# Reading the interface between a minibinder and ribosomal protein bS20

The binder covers a mostly helical surface of bS20, a small ribosomal subunit protein from a Dadabacteria bacterium. Glutamates cluster at one end of this surface and lysines and arginines at the other, with a few nonpolar side chains between them.

Target sequence: MGLRTKSAQKKHRQNLKRRERNRFVTSTLKTKIKRYSEVVENEDIEQSQTLLKELVSLTDKAATKGVIHKKKASRYVSRFSKKLSDLSQSAGS

Starting binder, 88 residues: HEEGELSEGERERRRRRLRRRIRGYRQKAEKLKPVLQRLKARARRLAAQGEEGEEALEATEEKIDNIGDDLQEYADAISAIRRRLRHL

Computed backbone of the complex, before any changes:
């Protein structure tokens, strides 16, 4: 009666390891998003374009690893690109 | 790289633009907050249904996550703009 299933214990350990990896990837992504937002709001177009490329790559990798859902990754990339495009147009260039 | 000294007129115009952006982000956030609260309430009700509500709960939680990301984006943008206004 006191023997737990080995499969359930293995699933628990795998879930904890997956959560730790996901938290690291998510934290890194949030840090990059915050920096991107700052650079875009400072209207630094060149640095914004560079950070956008890095952010798209990081977001795509997170989706490939299953850290975020593919739908969420697609939404992120779309919103990042639109944010830069909107700001560039409204900057009155 | 040609961000040299701004004239006072240009500085004031930029301040006005930045304040408009803050108001815009705040308005977007205020529109989403009640939607987020209603979705959170729906998620609690669906969770109480157990396995019968599992599929609808998952869809509702996805919407909650998306709105949370939007709200965080608006907050980050506002913080960045406030920092710029302090130095403009």
């Amino acid at each position: 009666m006191g023997l737990r299933t080995k499969s359930a214990q293995k699933k628990h350990r795998q879930n904890l390891k997956r959560r730790e990896r996901n938290r690291f990837v998510t934290s890194t992504l949030k840090t990059k998003i915050k920096r991107y937002s700052e650079v875009v709001e400072n209207e630094d177009i060149e640095q914004s374009q560079t950070l956008l490329k890095e952010l798209v790559s990081l977001t795509d990798k997170a989706a490939t690893k299953g850290v975020i859902h593919k739908k969420k990754a697609s939404r992120y990339v779309s919103r990042f690109s639109k944010k830069l495009s909107d700001l560039s147009q409204s900057a009155g260039s | 790289h040609e961000e040299g000294e701004l004239s006072e007129g240009e500085r004031e115009r930029r301040r006005r633009r930045l304040r408009r952006r803050i108001r815009g982000y705040r308005q977007k956030a205020e529109k989403l907050k009640p939607v987020l609260q209603r979705l959170k309430a729906r998620a609690r009700r669906l969770a109480a249904q157990g396995e019968e509500g599992e599929e609808a709960l998952e869809a509702t939680e996805e919407k909650i996550d998306n709105i949370g990301d939007d709200l965080q984006e608006y907050a980050d943008a506002i913080s960045a703009i406030r920092r710029r206004l302090r130095h403009l």

The binder's first helix meets target Glu41 and Glu43, while its second runs from the target's basic patch (Lys72, Arg75 and Arg79) to the acidic end. All structures and outcomes here are computed, so they are plausible predictions that no experiment has checked.

Every substitution is in the binder. Each variant is built on and compared with the reference, the best design so far, and its substitutions are kept only if it becomes the new reference.

## The charged ends of the site

Q: On the second helix, Asn66 rests against target Arg75, and Asp70 forms salt bridges with target Arg75 and Arg79. What does N66H/D70E do?

A: The modelled interaction gets weaker, and the binder cannot be placed reliably. The negative charge is preserved, so side-chain shape or reach may matter in this setting, but neither substitution can be singled out.

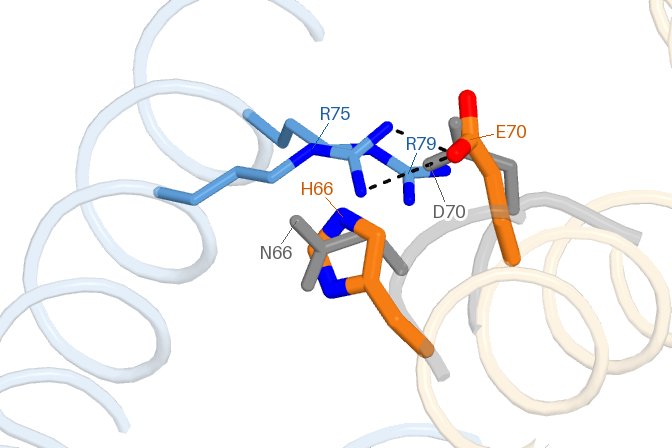
N66H/D70E beside target Arg75 and Arg79, with old side chains in gray, new ones in orange and target residues in blue. Here and below, any dashes link polar atoms that lie close in one sampled model; the text counts only contacts that most of the models share.

Q: Arg21, on the first helix, pairs with target Glu41 and Glu43. How does R21L fare?

A: It scores far below the reference, with no dependable binding position. Leucine is shorter and uncharged, so the likely cost is the loss of salt bridges to the acidic end.

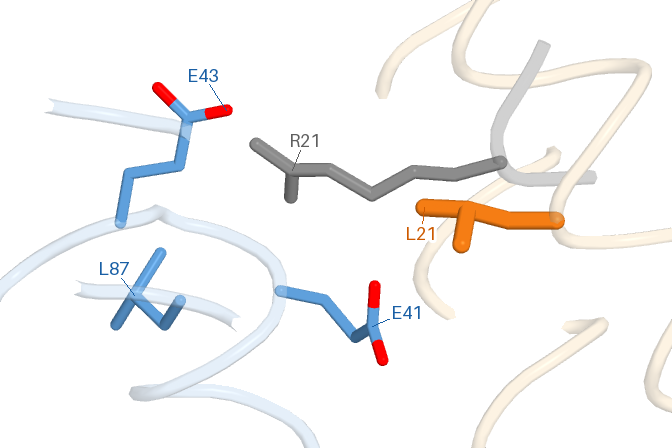
R21L near target Glu41, Glu43 and Leu87.

Q: On the second helix, Ala77 sits against target Glu41, and Arg83 pairs with target Glu38. What follows from A77R/R83Y?

A: The variant is predicted to bind much more weakly, and its placement is uncertain. Arginine may be too large for alanine's space, and tyrosine cannot form a salt bridge, so either could contribute.

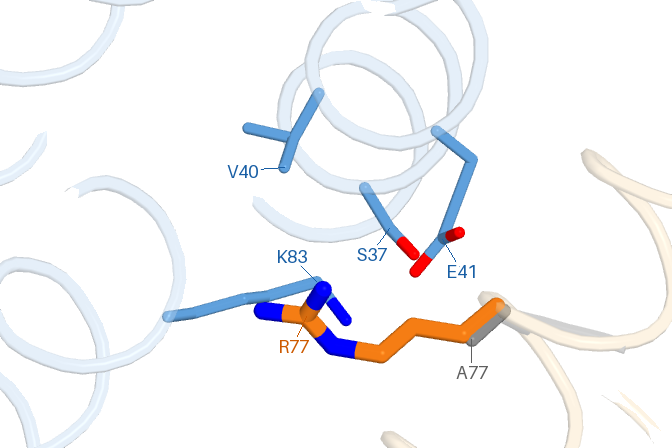
A77R overlaid on the reference pose, near target Ser37, Glu41 and Lys83.

Q: Binder Arg17 pairs with target Glu43, while binder Asn66 and Ile81 touch target Arg75 and Glu41, respectively. Binder Asp69 pairs with target Lys72 and hydrogen-bonds to target Tyr76. What about R17H/N66G/D69E/I81E?

A: It underperforms badly in silico, and no clear complex emerges. Plausibly, glycine loosens the helix and the binder's new Glu81 repels target Glu41.

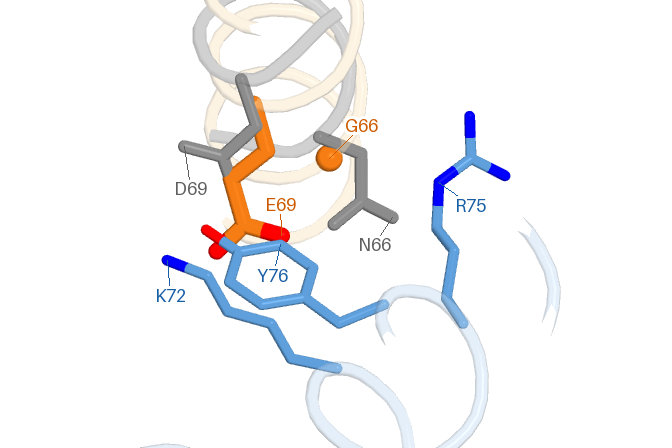
N66G/D69E superimposed on the reference pose, with target Lys72, Arg75 and Tyr76.

## Around target Glu41 and its flanks

Q: Tyr25, on the first helix, lies against target Glu41 and hydrogen-bonds to it and to target Lys83. What is the effect of Y25W?

A: This variant scores below the reference, and its contacts cannot be assigned. Tryptophan is bulkier and lacks tyrosine's hydroxyl, so it may fit this polar spot poorly.

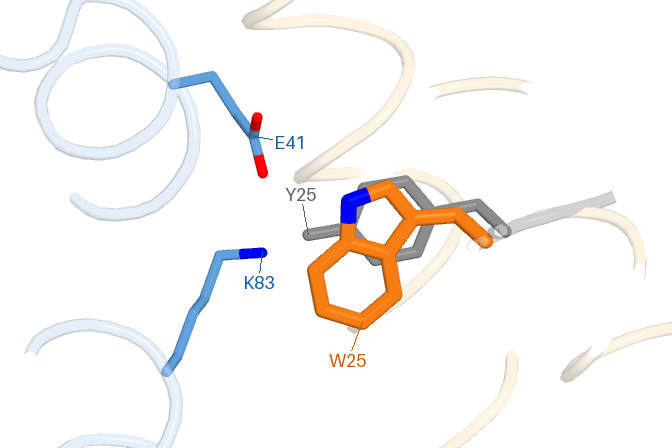
Y25W laid onto the reference pose, beside target Glu41 and Lys83.

Q: Binder Arg21, Tyr25 and Ile81 all meet target Glu41, and binder Asn66 touches target Arg75. How does R21M/Y25L/N66F/I81R compare?

A: The modelled interaction gets far weaker, leaving no trustworthy arrangement. Losing the charge of binder Arg21 is a likely contributor, as with R21L, though the other substitutions may add to it.

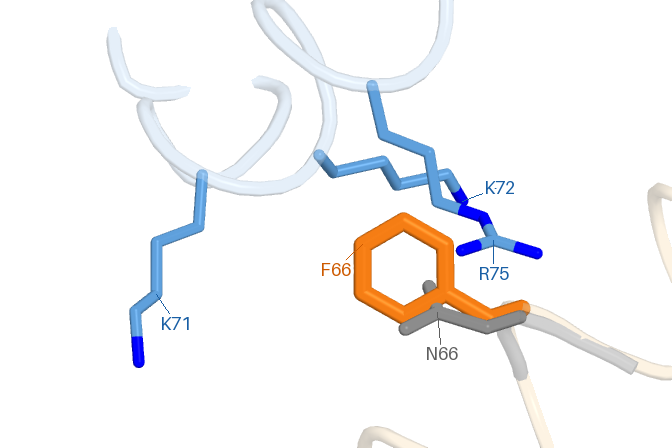
N66F on the reference pose, near target Lys71, Lys72 and Arg75.

Q: The methyl group of binder Ala77 rests on target Glu41. What happens with A77S?

A: The variant is predicted to bind more tightly and becomes the reference. Binder Ser77 keeps the contact with target Glu41 and adds a hydrogen bond to target Lys83. Serine probably suits the position because it supplies a polar partner with little extra bulk.

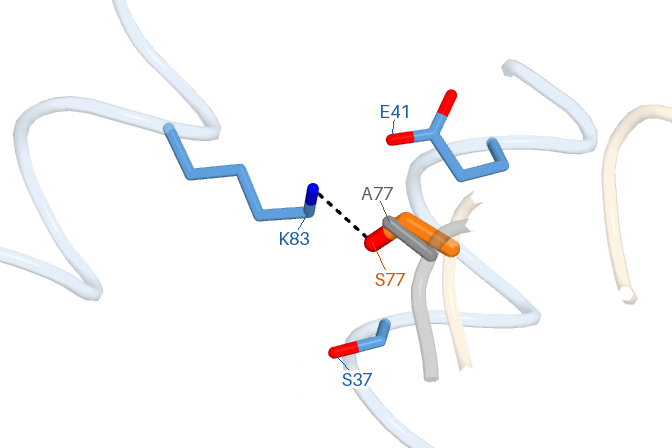
A77S among target Ser37, Glu41 and Lys83.

Q: Binder Arg21 and Tyr25 engage target Glu41, binder Glu62 grazes target His69, and binder Asp76 lies against target Lys34. Where does R21K/Y25T/E62K/D76Q land?

A: It scores far below the reference, without a well-defined binding mode. Lysine keeps arginine's charge but not its hydrogen-bonding geometry, and threonine lacks tyrosine's reach. Either may matter, but four simultaneous substitutions leave the cause open.

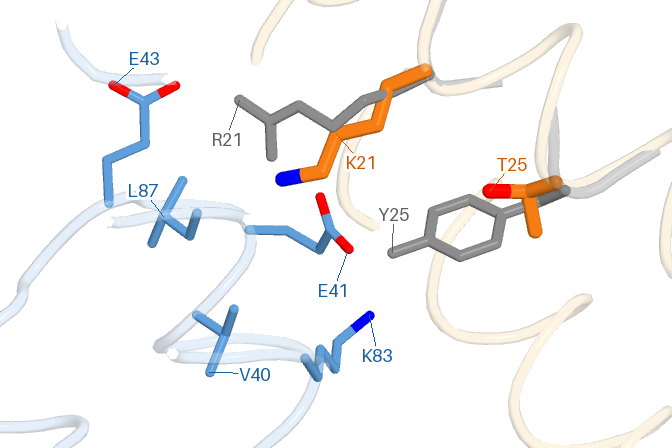
R21K/Y25T overlaid on the reference pose, with target Glu41, Glu43 and Lys83.

Q: Binder Arg14 brushes target Glu43, binder Ala59 has no lasting contact, and binder Asn66 skims target Lys72 and Arg75. Binder Ser77 meets target Glu41 and Lys83. What does R14E/A59E/N66R/S77R do?

A: Predicted binding becomes much weaker, and the complex is unresolved. Arginine may again crowd position 77, while R14E and N66R each bring a charge near like charges on the target.

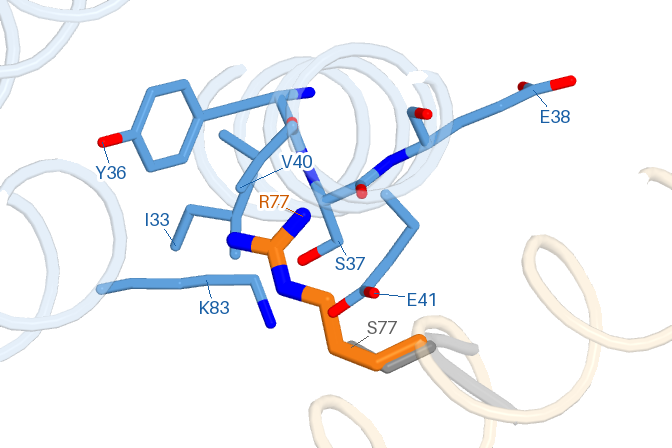
S77R placed on the reference pose, near target Tyr36, Ser37, Glu41 and Lys83.

Q: Salt bridges link binder Arg17 and Arg21 to target Glu43, binder Asp69 to target Lys72, and binder Arg83 to target Glu38. How does R17N/R21F/D69Y/R83Y perform?

A: It underperforms by a wide margin in silico and has no reliable placement. All the replacements are neutral, which presumably removes charge pairing at both ends of the site.

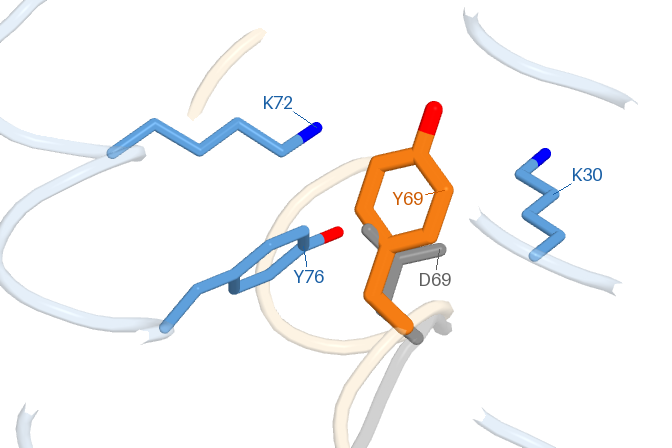
D69Y superimposed on the reference pose, with target Lys30, Lys72 and Tyr76.

Q: Binder Glu2, in a loop, has no consistent partner. Binder Arg21 pairs with target Glu41 and Glu43, binder Glu73 pairs with target Arg79, and binder Asp76 touches target Lys34. What comes of E2L/R21M/E73S/D76N?

A: The modelled interaction gets much weaker. Binder Met21 and Ser73 only graze target Glu41 and Arg79, respectively, while binder Asn76 still touches target Lys34 and binder Leu2 stays uninvolved. The lost salt bridges are the likeliest explanation.

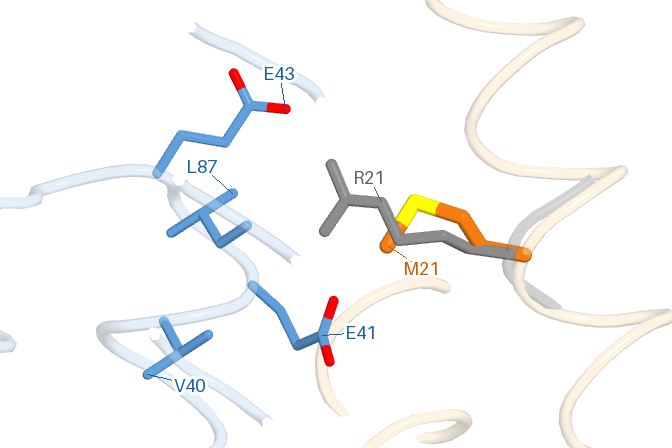
R21M beside target Val40, Glu41, Glu43 and Leu87.

## The basic patch

Q: Binder Glu54 makes no persistent contact, whereas binder Asp70 pairs with target Arg75 and Arg79. What is the result of E54R/D70Q?

A: The variant scores above the reference and replaces it. Binder Gln70 lies against target Arg79 without a salt bridge, and binder Asn66 gains hydrogen bonds to target Arg75 and Arg79. That rearrangement may explain the gain, although binder Arg54, which has no lasting target contact, could help indirectly.

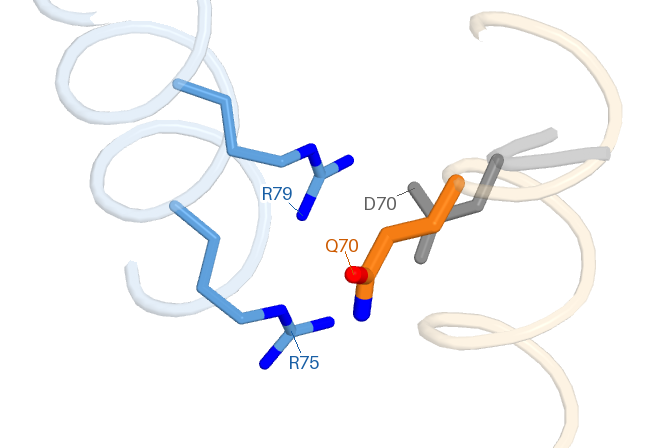
D70Q next to target Arg75 and Arg79.

Q: Binder Gln70 now rests on target Arg79. What does Q70E change?

A: Predicted binding is far weaker, and the binder's position becomes uncertain. An acid beside arginine would ordinarily seem favorable, so the contacts do not explain this result.

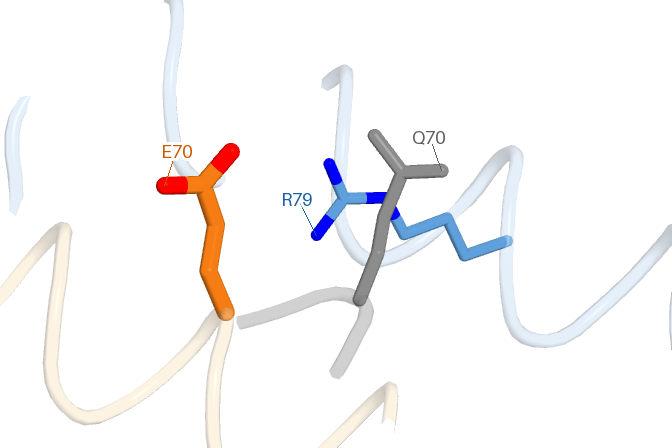
Q70E beside target Arg79.

Q: Binder Asn66 hydrogen-bonds to target Arg75 and Arg79, and binder Asp76 touches target Lys34. How does N66Y/D76Q fare?

A: It underperforms heavily in silico. Binder Tyr66 lies against those arginines without hydrogen-bonding, and binder Gln76 still meets target Lys34. Elsewhere, binder Glu62 gains a hydrogen bond to target His69, and binder Glu73 touches target Ile33. These additions may not repay the loss of asparagine's hydrogen bonds.

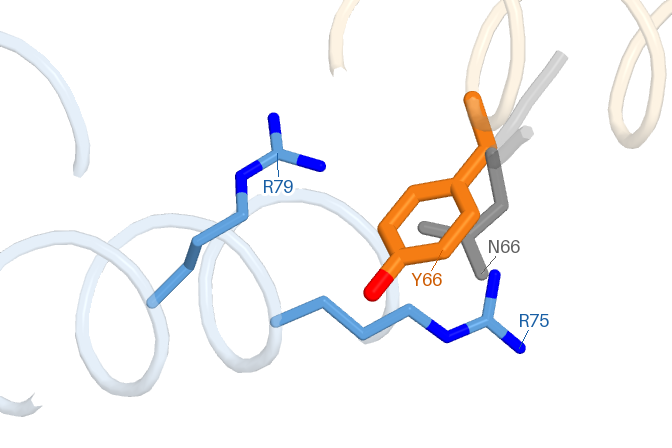
N66Y with target Arg75 and Arg79.

## The middle of the site and the acidic end

Q: Binder Glu73 forms a salt bridge with target Arg79. What happens with E73F?

A: It scores about level with the reference and is not kept. Binder Phe73 nestles against target Ile33, Arg79, Phe80 and Lys83, but the salt bridge goes, as does the packing of binder Ser77 against target Glu41. Gains and losses appear to cancel.

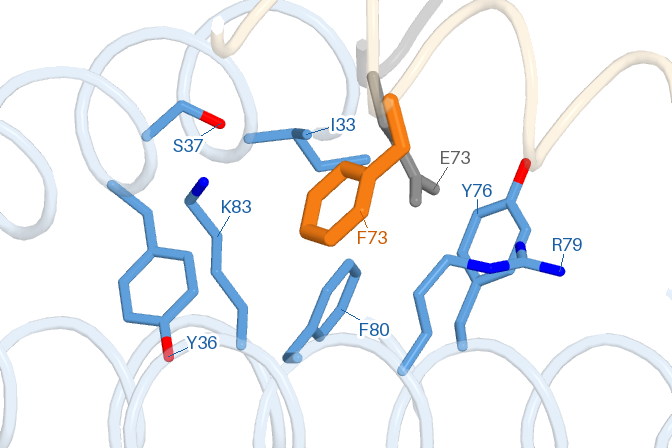
E73F among target Ile33, Tyr76, Arg79, Phe80 and Lys83.

Q: Binder Tyr25 hydrogen-bonds to target Glu41 and Lys83, and binder Ala80 sits against target Glu38 and Glu41. What about Y25M/A80V?

A: The modelled interaction weakens sharply. Binder Val80 keeps alanine's partners, but binder Met25 makes no stable contact, and binder Arg21 loses its salt bridge to target Glu43. The lost polar contacts probably matter, though valine's bulk may also contribute.

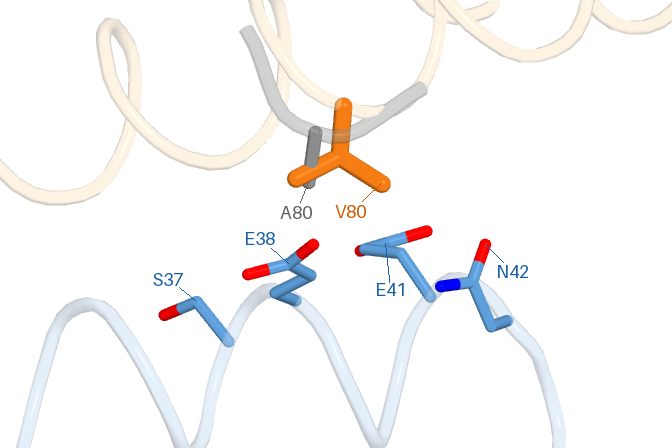
A80V near target Ser37, Glu38, Glu41 and Asn42.

Q: Binder Asn66 hydrogen-bonds to target Arg75 and Arg79, binder Gln70 and Glu73 meet target Arg79, and binder Asp76 touches target Lys34. How does N66H/Q70E/E73F/D76F compare?

A: It outperforms the reference in silico, and all four substitutions carry forward. Binder Phe73 contacts target Ile33, Tyr76, Arg79 and Phe80, while binder Phe76 covers target Ile33 and Lys34. Binder His66 rests on target Arg75, and binder Glu70 pairs with target Arg79. Binder Asp69 also gains a salt bridge to target Arg75, and binder Gln72 reaches target Lys30.

The rings may together bury a nonpolar patch around target Ile33. Since Q70E alone scores far lower and E73F alone changes little, the benefit seems to depend on the combination.

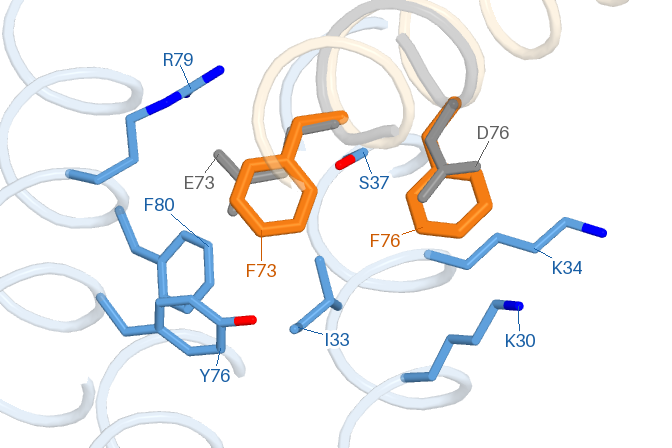
E73F/D76F with target Ile33, Lys34, Tyr76, Arg79 and Phe80.

Q: Binder Tyr25 hydrogen-bonds to target Glu41 and Lys83. Binder Glu70 pairs with target Arg79, which binder Tyr74 grazes, and binder Arg84 engages target Asn42, Glu43 and the Glu41 backbone. What does Y25A/E70D/Y74W/R84F do?

A: The modelled interaction is essentially unchanged, so the reference stays. Binder Ala25 loses tyrosine's contacts, while binder Asp70 still pairs with target Arg79 and binder Trp74 only brushes it. Binder Phe84 lies across target Glu38, Glu41 and Asn42, and binder Arg21 settles against target Glu43. This new packing may offset the lost polar contacts.

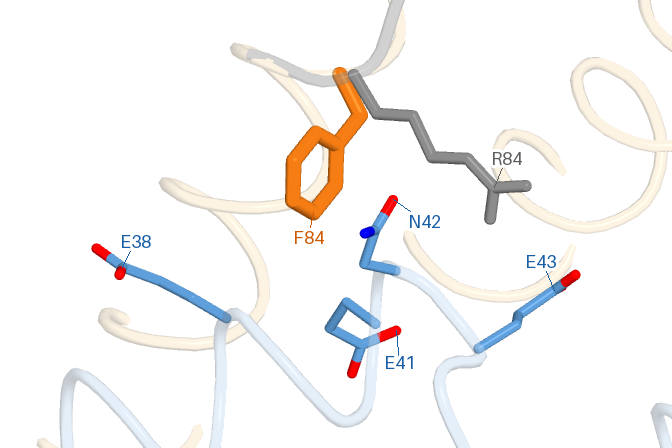
R84F beside target Glu38, Glu41, Asn42 and Glu43.

## The whole interface

The best design carries E54R/N66H/D70E/E73F/D76F/A77S. It scores far above the starting binder, and its interface is predicted with confidence.

Final sequence: HEEGELSEGERERRRRRLRRRIRGYRQKAEKLKPVLQRLKARARRLAAQGEEGREALEATEEKIDHIGDELQFYAFSISAIRRRLRHL

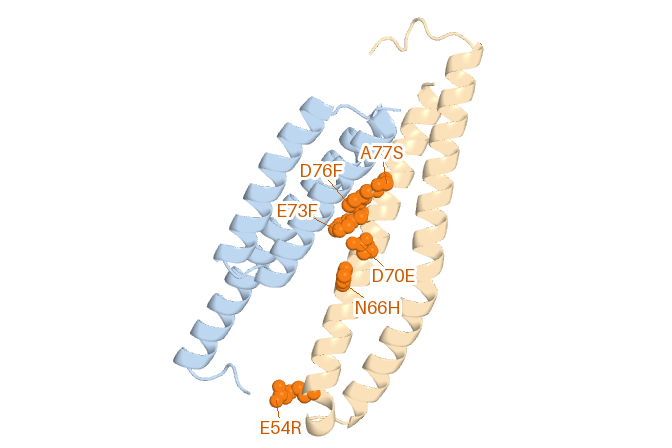
The final complex, with the target in pale blue, the binder in pale orange and side chains that differ from the start as orange spheres.

At the acidic end, the predictions favor arginine at binder position 21, paired with target Glu41 and Glu43, and a small hydroxyl side chain at 77, within reach of target Glu41 and Lys83. Binder Tyr25 shares those partners with the serine, although one combination tolerates alanine there. Binder Ala80, Ile81 and Arg84 complete the cover around target Glu41.

In the middle, the predictions favor phenylalanines at binder positions 73 and 76 over target Ile33, as a set with binder His66 and Glu70 against the target's arginines. Acidic binder Asp65 and Asp69 complement the basic patch, though neither is tested alone.

The predictions argue against replacing binder Arg21, putting tryptophan at 25 and, judging from combined variants, putting arginine at 77. They also caution against relying on charge matching alone, since glutamate at binder position 70 appears to need suitable neighbors.